# Nanobody replacements against a Marinobacterium CopC domain-containing protein

Target, a CopC domain-containing protein from Marinobacterium: MKTLKSIIAAGLIALSAPAIAHTDMMESHPMDGAMMMEPVKNVEMTFGMDVRLVNVRVIDSSNKPVSIGFSPMTEPAKNFSVPMPMLKPDTYKVDWTAMGEDGHKMTGSFQFMQH

Starting nanobody, numbered sequentially along its chain: QVQLVESGGGSVQAGGSLRLSCVASGDIFRINVMGWFRQAPGKEREGVAALNTRVGVTYYADSVKGRFTVSLDNAKNTVYLQMNSLKPEDTALYYCAAFELISGPGRPPSPKEYWGQGTQVTVSA

Predicted structure:
């Protein structure tokens, strides 16, 4: 009984690759699947812990990189703001790489639409 | 295939209200965003209001904030646009649109877009 309850609790935690755990690690504005009706001037990313944001790439629907002014920060932080150039109406994918304080690499992506 | 059918357009005097409806049918389970766009004669089509179908977050053009409300009835697969305090500059052909956001490893974003035929809204002074 105790082992089964522990397994169930661990199972819920082991289901910790649920979408919620992934999304809780990083939140963005624009959020994934956003339809922005006003010009996006910055991409904001907030992490659940201090990280070094090592890389950010923005790609349009034509597989062309968007030129952004991203420079990796040397200090860990939870919040990052990446300036955008004027974005034409399109769908954009943001690919990011971050490094935890323990040296663990994390990667992810999200998409938004500019209209 | 996804089909979108708009209704509820018409003529109204400035300050009036209209409610547009858009019924979605077909393979709708993959649709991530639904919303409303408009095009006035001689102008480019512009976004008006949209919502994320999974989490219900809404988006509005600044020109319509506080006057227009977008909503979704999941049971009827219908998106609505409630338009209040209408102005002559809101005169346009209003389109319902739906977007399926598709991506894969190493792939650029490649949304599928579905559009209705439009419903006319005319606002007289």

All structures and binding effects here come from computation, not from measurement.

## Step 1: P111→W

Binder P111, in CDR3, rests against target T91. Scored the P111→W variant; predicted verdict: detrimental. No reliable binding position emerges, so its contacts are unknown. Tryptophan may be too bulky here.

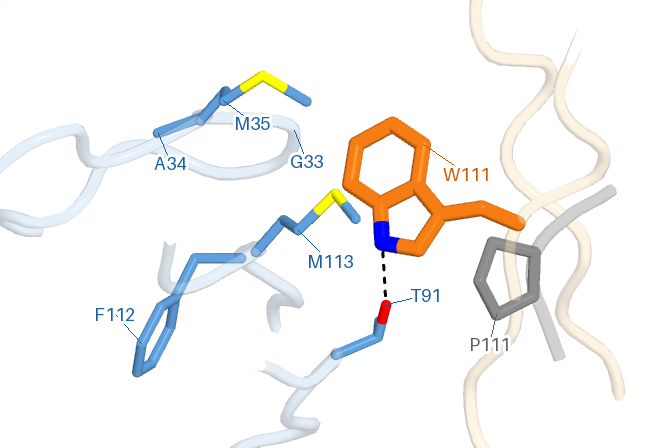
P111→W near target T91 and M113, with the old side chain gray, the new one orange and target residues blue. The close-ups each come from a single predicted structure, whose polar contacts are dashed; the text counts only contacts that most of the models share.

## Step 2: F99→I

Binder F99, in CDR3, lies against target M35 and M113. Carrying F99→I, the binder forms a weaker predicted interaction than the parent does. Its placement is uncertain, but the smaller isoleucine probably covers the methionines less well than an aromatic ring.

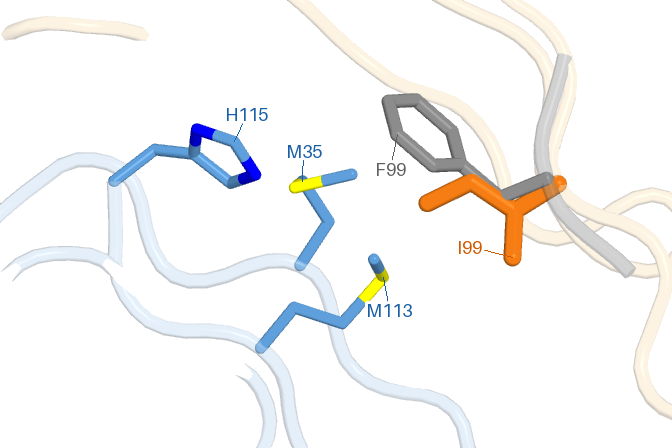
F99→I laid onto the parent's pose, near target M35, M113 and H115.

## Step 3: S103→Q

Binder S103, in CDR3, only grazes target K93 and Q111. Put simply, S103→Q is predicted to make this binder stick less tightly. The variant has no dependable pose, and serine's faint contacts do not explain the loss. The starting design remains the parent.

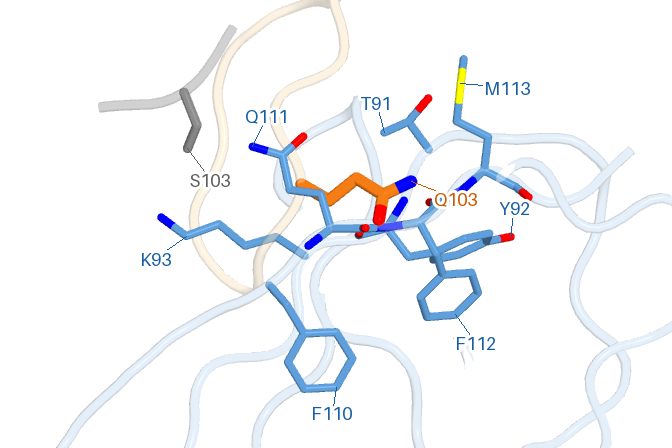
S103→Q laid onto the parent's pose, near target K93 and Q111.

## Step 4: F29→S, V33→I and P111→T

In the binder's CDR1, F29 makes no lasting contact and V33 touches target M35; in CDR3, P111 meets target T91. Scored the triple variant; predicted verdict: beneficial. It becomes the parent.

Binder S29 also lacks a steady contact, while I33 keeps target M35 and adds G33. Binder T111 hydrogen-bonds to target T91 and touches M113, and binder P109 gains target Q111. Isoleucine's extra carbon and threonine's hydrogen bonding may both help, but no single replacement can take the credit.

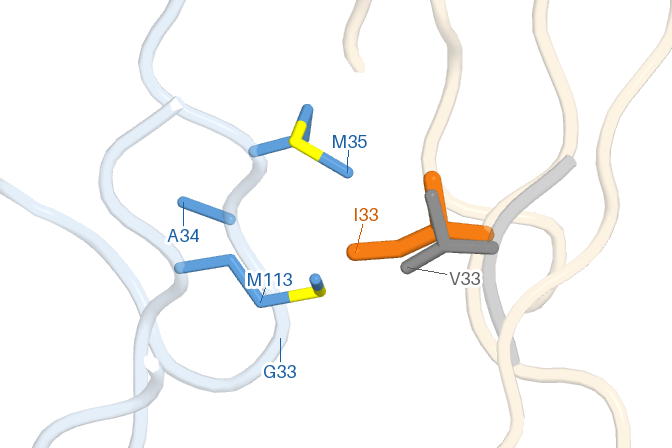
V33→I beside target G33, A34, M35 and M113.

## Step 5: Y59→Q

Binder Y59, in CDR2, sits against the target loop at A34 and M35. Carrying Y59→Q, the binder forms a stronger modelled interaction than the parent does, and the replacement is kept.

Q59 touches target M35 and M36. Elsewhere, binder I33 reaches target M113, binder F37 reaches target M37, and binder N52 hydrogen-bonds to the backbone of target G33. A slimmer, flexible, polar side chain may let the surrounding surface settle against the loop.

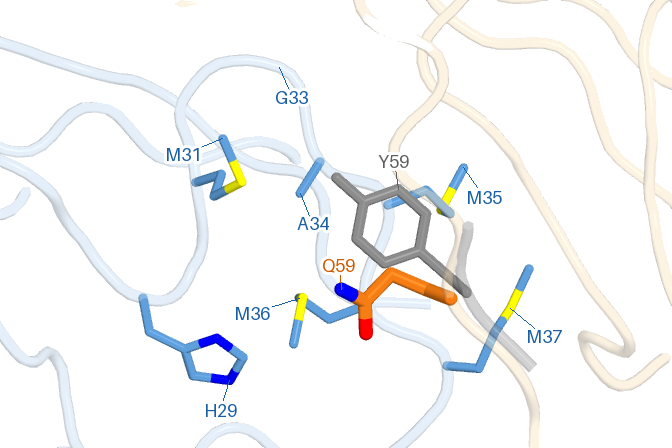
Y59→Q along target A34, M35, M36 and M37.

## Step 6: F99→W

The ring of binder F99 spans target M35 and M113. Put simply, F99→W is expected to make this binder stick more tightly. The variant is the new parent.

W99 touches the same methionines. Binder S110 gains a backbone hydrogen bond with target Q111, while binder S103 loses its hydrogen bond to that residue. Methionine packs well against aromatic faces, so a broader ring plausibly helps, consistent with the loss for isoleucine in step 2.

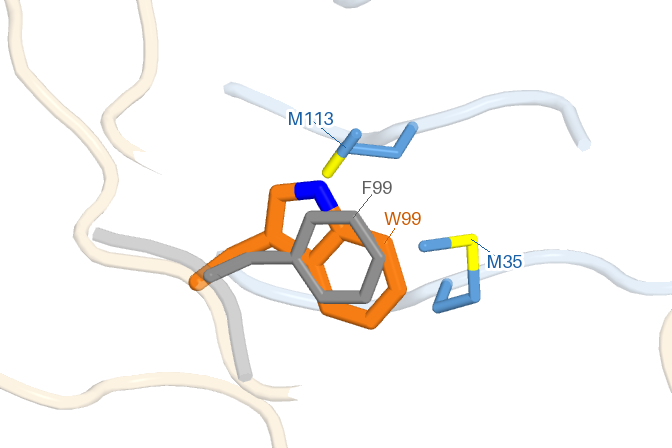
F99→W beside target M35 and M113.

## Step 7: Q59→W

Binder Q59 contacts target M35 and M36. Scored the Q59→W variant; predicted verdict: strongly detrimental. The binder cannot be placed with confidence. Since tyrosine also trails glutamine, large rings may crowd this part of the loop.

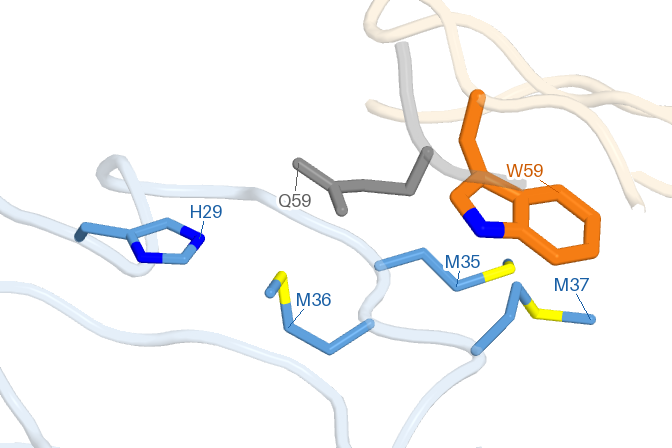
Q59→W near target H29, M35, M36 and M37.

## Step 8: I102→V

Binder I102, in CDR3, only brushes target Q111. Carrying I102→V, the binder forms a far weaker predicted interaction than the parent does.

V102 brushes the same residue, but target Q111 trades its backbone hydrogen bond with binder S110 for a bond with binder S103. Isoleucine may support the shape of CDR3, though the contacts hardly explain so large a loss.

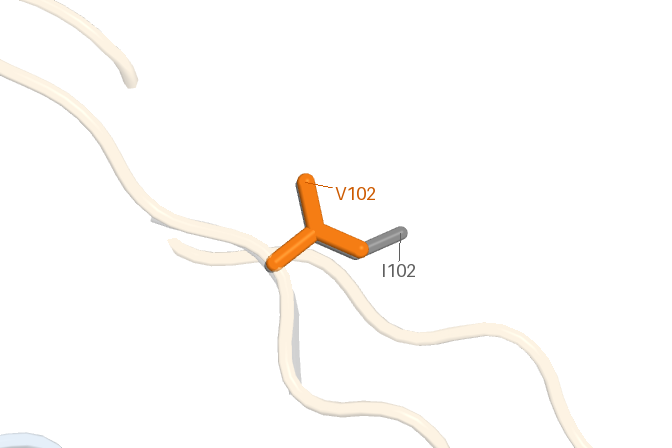
I102→V, with no target residue close enough to be drawn.

## Step 9: T111→H

In the current parent, binder T111 nestles against target T91 and M113. Put simply, T111→H is predicted to loosen the binder's grip.

H111 keeps target M113 but loses T91, and binder S103 bonds to target Q111. With tryptophan also unfavorable in step 1, this position seems to suit a compact side chain.

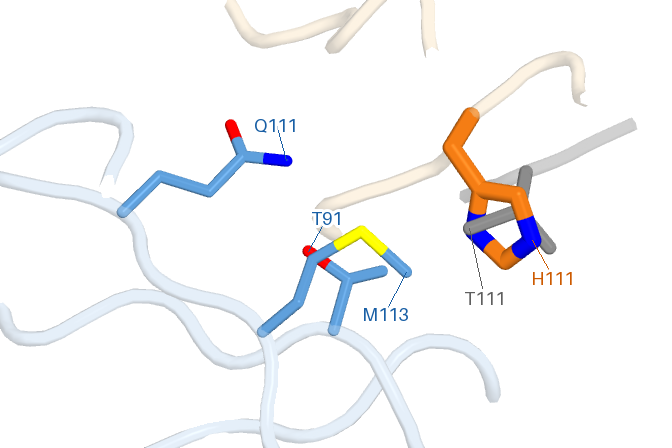
T111→H near target T91, Q111 and M113.

## Step 10: N52→D

Binder N52, in CDR2, hydrogen-bonds to the backbone of target G33. Scored the N52→D variant; computed verdict: strongly detrimental.

No trustworthy pose results. Aspartate matches asparagine in size but lacks its side-chain hydrogen-bond donor, and its negative charge may be unwelcome near target D32.

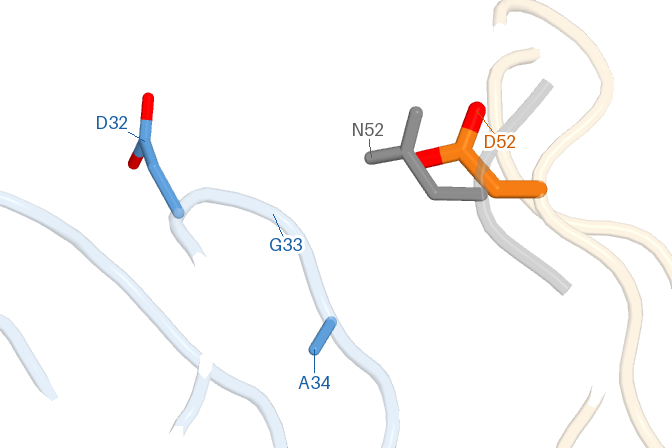
N52→D beside target D32, G33 and A34.

## Step 11: S110→T

Binder S110, in CDR3, shares a backbone hydrogen bond with target Q111. Carrying S110→T, the binder forms a weaker computed interaction than the parent does.

T110 loses that bond and only skims target S61, while binder S103 bonds to target Q111. The added methyl group may nudge the CDR3 backbone out of alignment.

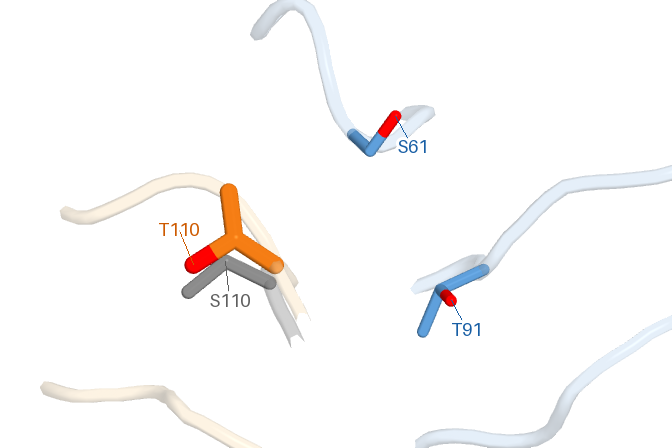
S110→T near target S61 and T91.

## Step 12: N52→H, P108→L and P109→G

Binder N52 bonds to the backbone of target G33. In CDR3, P108 touches target N63, and P109 lies among target I59, D60, S61, T91, Y92, K93 and Q111. Put simply, these replacements are predicted to make the binder stick far less tightly.

The bound arrangement is unresolved. Removing both prolines probably loosens CDR3, and glycine cannot fill the space P109 leaves, but the effects cannot be separated.

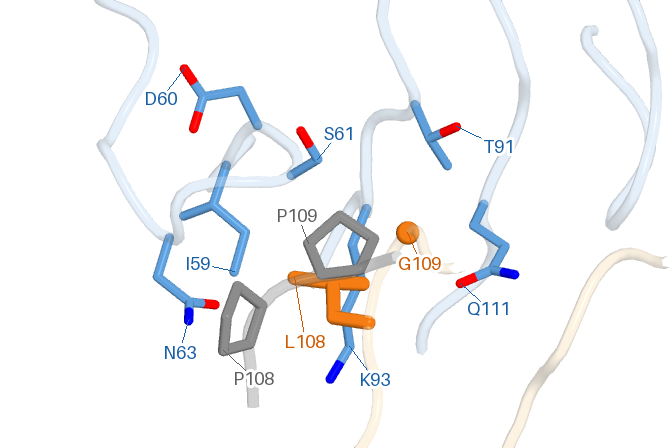
P109→G and P108→L near target S61, N63, T91 and K93.

## Step 13: S110→L

Binder S110 meets target Q111 through a backbone hydrogen bond. Scored the S110→L variant; predicted verdict: strongly detrimental.

Like threonine, leucine loses the bond and makes only glancing contact with target S61. Together, the two results suggest that this backbone geometry depends on a small residue.

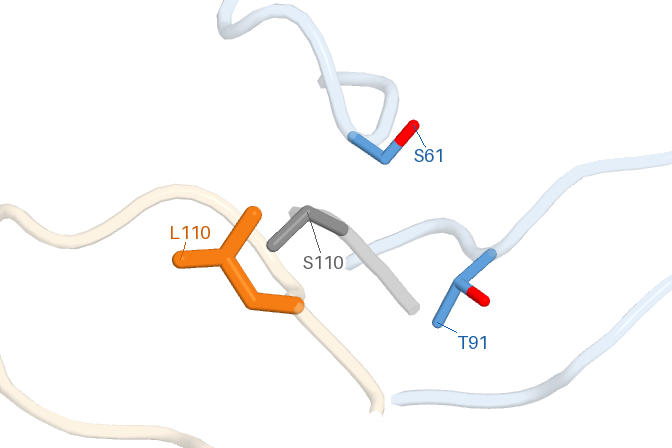
S110→L near target S61 and T91.

## Step 14: W99→Y, L101→I and P109→D

In the binder's CDR3, W99 covers target M35 and M113, L101 touches target G33 and M113, and P109 occupies the patch around target T91–K93. Carrying all three replacements, the binder forms a far weaker predicted interaction than the parent does.

No convincing placement is found. A smaller ring at 99, altered branching at 101 or a negative charge near target D60 could each contribute.

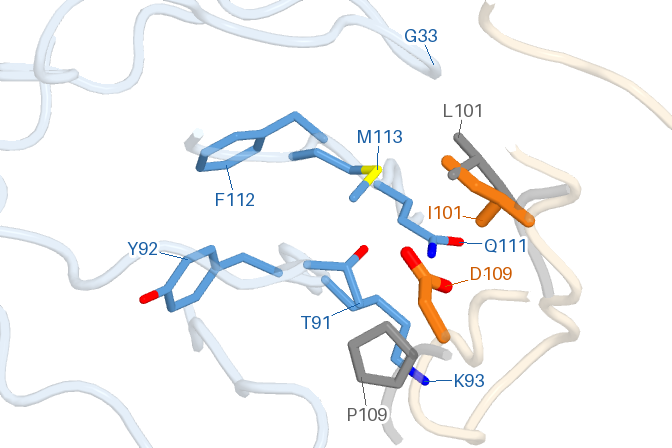
P109→D and L101→I laid onto the parent's pose, near target G33, T91, K93 and M113.

## Step 15: Q59→I

Binder Q59 lies along target M35 and M36. Put simply, Q59→I is expected to make this binder stick much less tightly.

The pose is too uncertain to assign contacts. Avoiding a ring is apparently not enough: glutamine's polarity or unbranched shape may also matter.

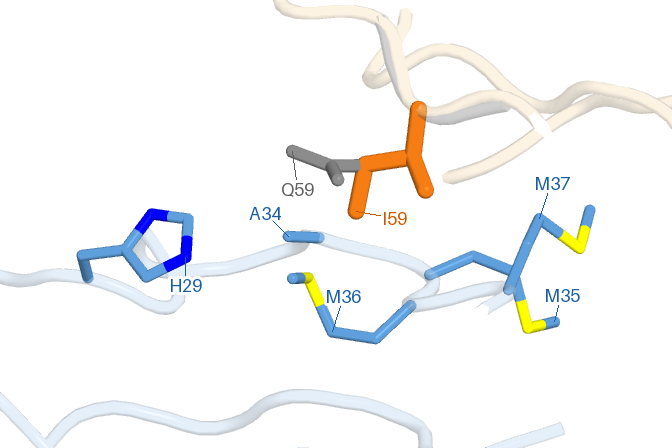
Q59→I laid onto the parent's pose, near target A34, M35, M36 and M37.

## Step 16: A50→V, R54→Y and S103→H

In the binder's CDR2, A50 touches target M35 and R54 has no persistent contact; in CDR3, S103 grazes target K93 and Q111. Scored the triple variant; predicted verdict: strongly detrimental.

The binder shifts on the target. Its V50 touches target M35 and M37, its Y54 stays unengaged, and its H103 skims target D32 and Q111. Binder N32 bonds to the backbone of target G33, and binder Q59 trades packing against target M35 for a bond to that residue's backbone. Binder V55 takes over from V57 at target M31, and binder F37 loses target M37. Extra bulk at 50 might drive the shift, but it is not tested alone.

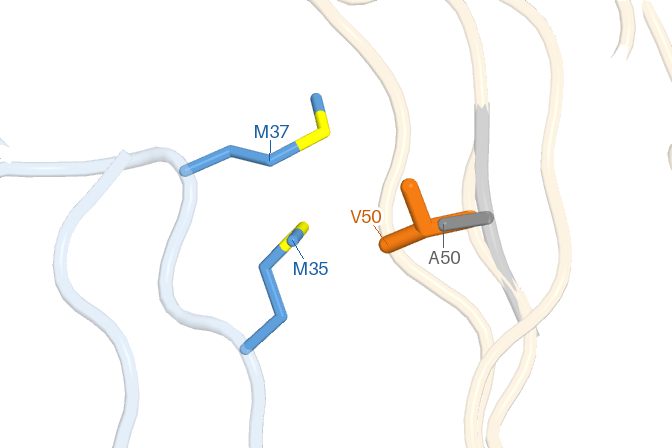
A50→V near target M35 and M37, with the parent laid onto the new pose.

## The resulting design

The best design is the parent from step 6, carrying F29→S, V33→I, Y59→Q, F99→W and P111→T. Its predicted binding is far better than that of the start, and its modelled interface is moderately confident.

Final sequence: QVQLVESGGGSVQAGGSLRLSCVASGDISRINIMGWFRQAPGKEREGVAALNTRVGVTQYADSVKGRFTVSLDNAKNTVYLQMNSLKPEDTALYYCAAWELISGPGRPPSTKEYWGQGTQVTVSA

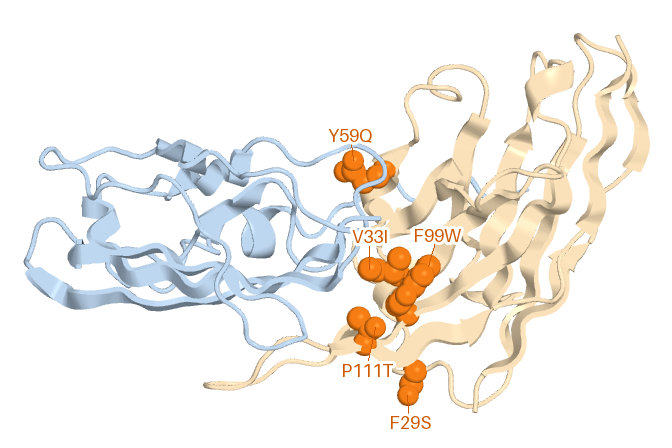
The whole final complex, with the target pale blue, the binder pale orange and side chains that differ from the start as orange spheres.

## What this target wants

The predictions favor hydrophobic cover for the target's methionines, especially M35 and M113. At binder position 99, tryptophan does better than phenylalanine, and isoleucine does worse. Binder I33, F37, A50, V57 and L101 complete this surface, though their separate contributions are untested.

Along the target's G33–M36 loop, the predictions favor neutral amides: binder N52 for its bond to the target backbone, and binder Q59 over tyrosine, tryptophan or isoleucine.

Against the target's strands, they favor preserving the shape of CDR3. Binder P109 packs broadly, with P108 beside it on target N63, and backbone hydrogen bonds join binder G104 and R107 to target K93 and binder S110 to target Q111. A compact threonine fits binder position 111.

The changes to avoid in the binder, by these predictions, are aspartate at 52, larger residues at 110 and aromatic rings at 111. Even lightly contacting positions deserve caution, since replacing I102 or S103 alone weakens predicted binding.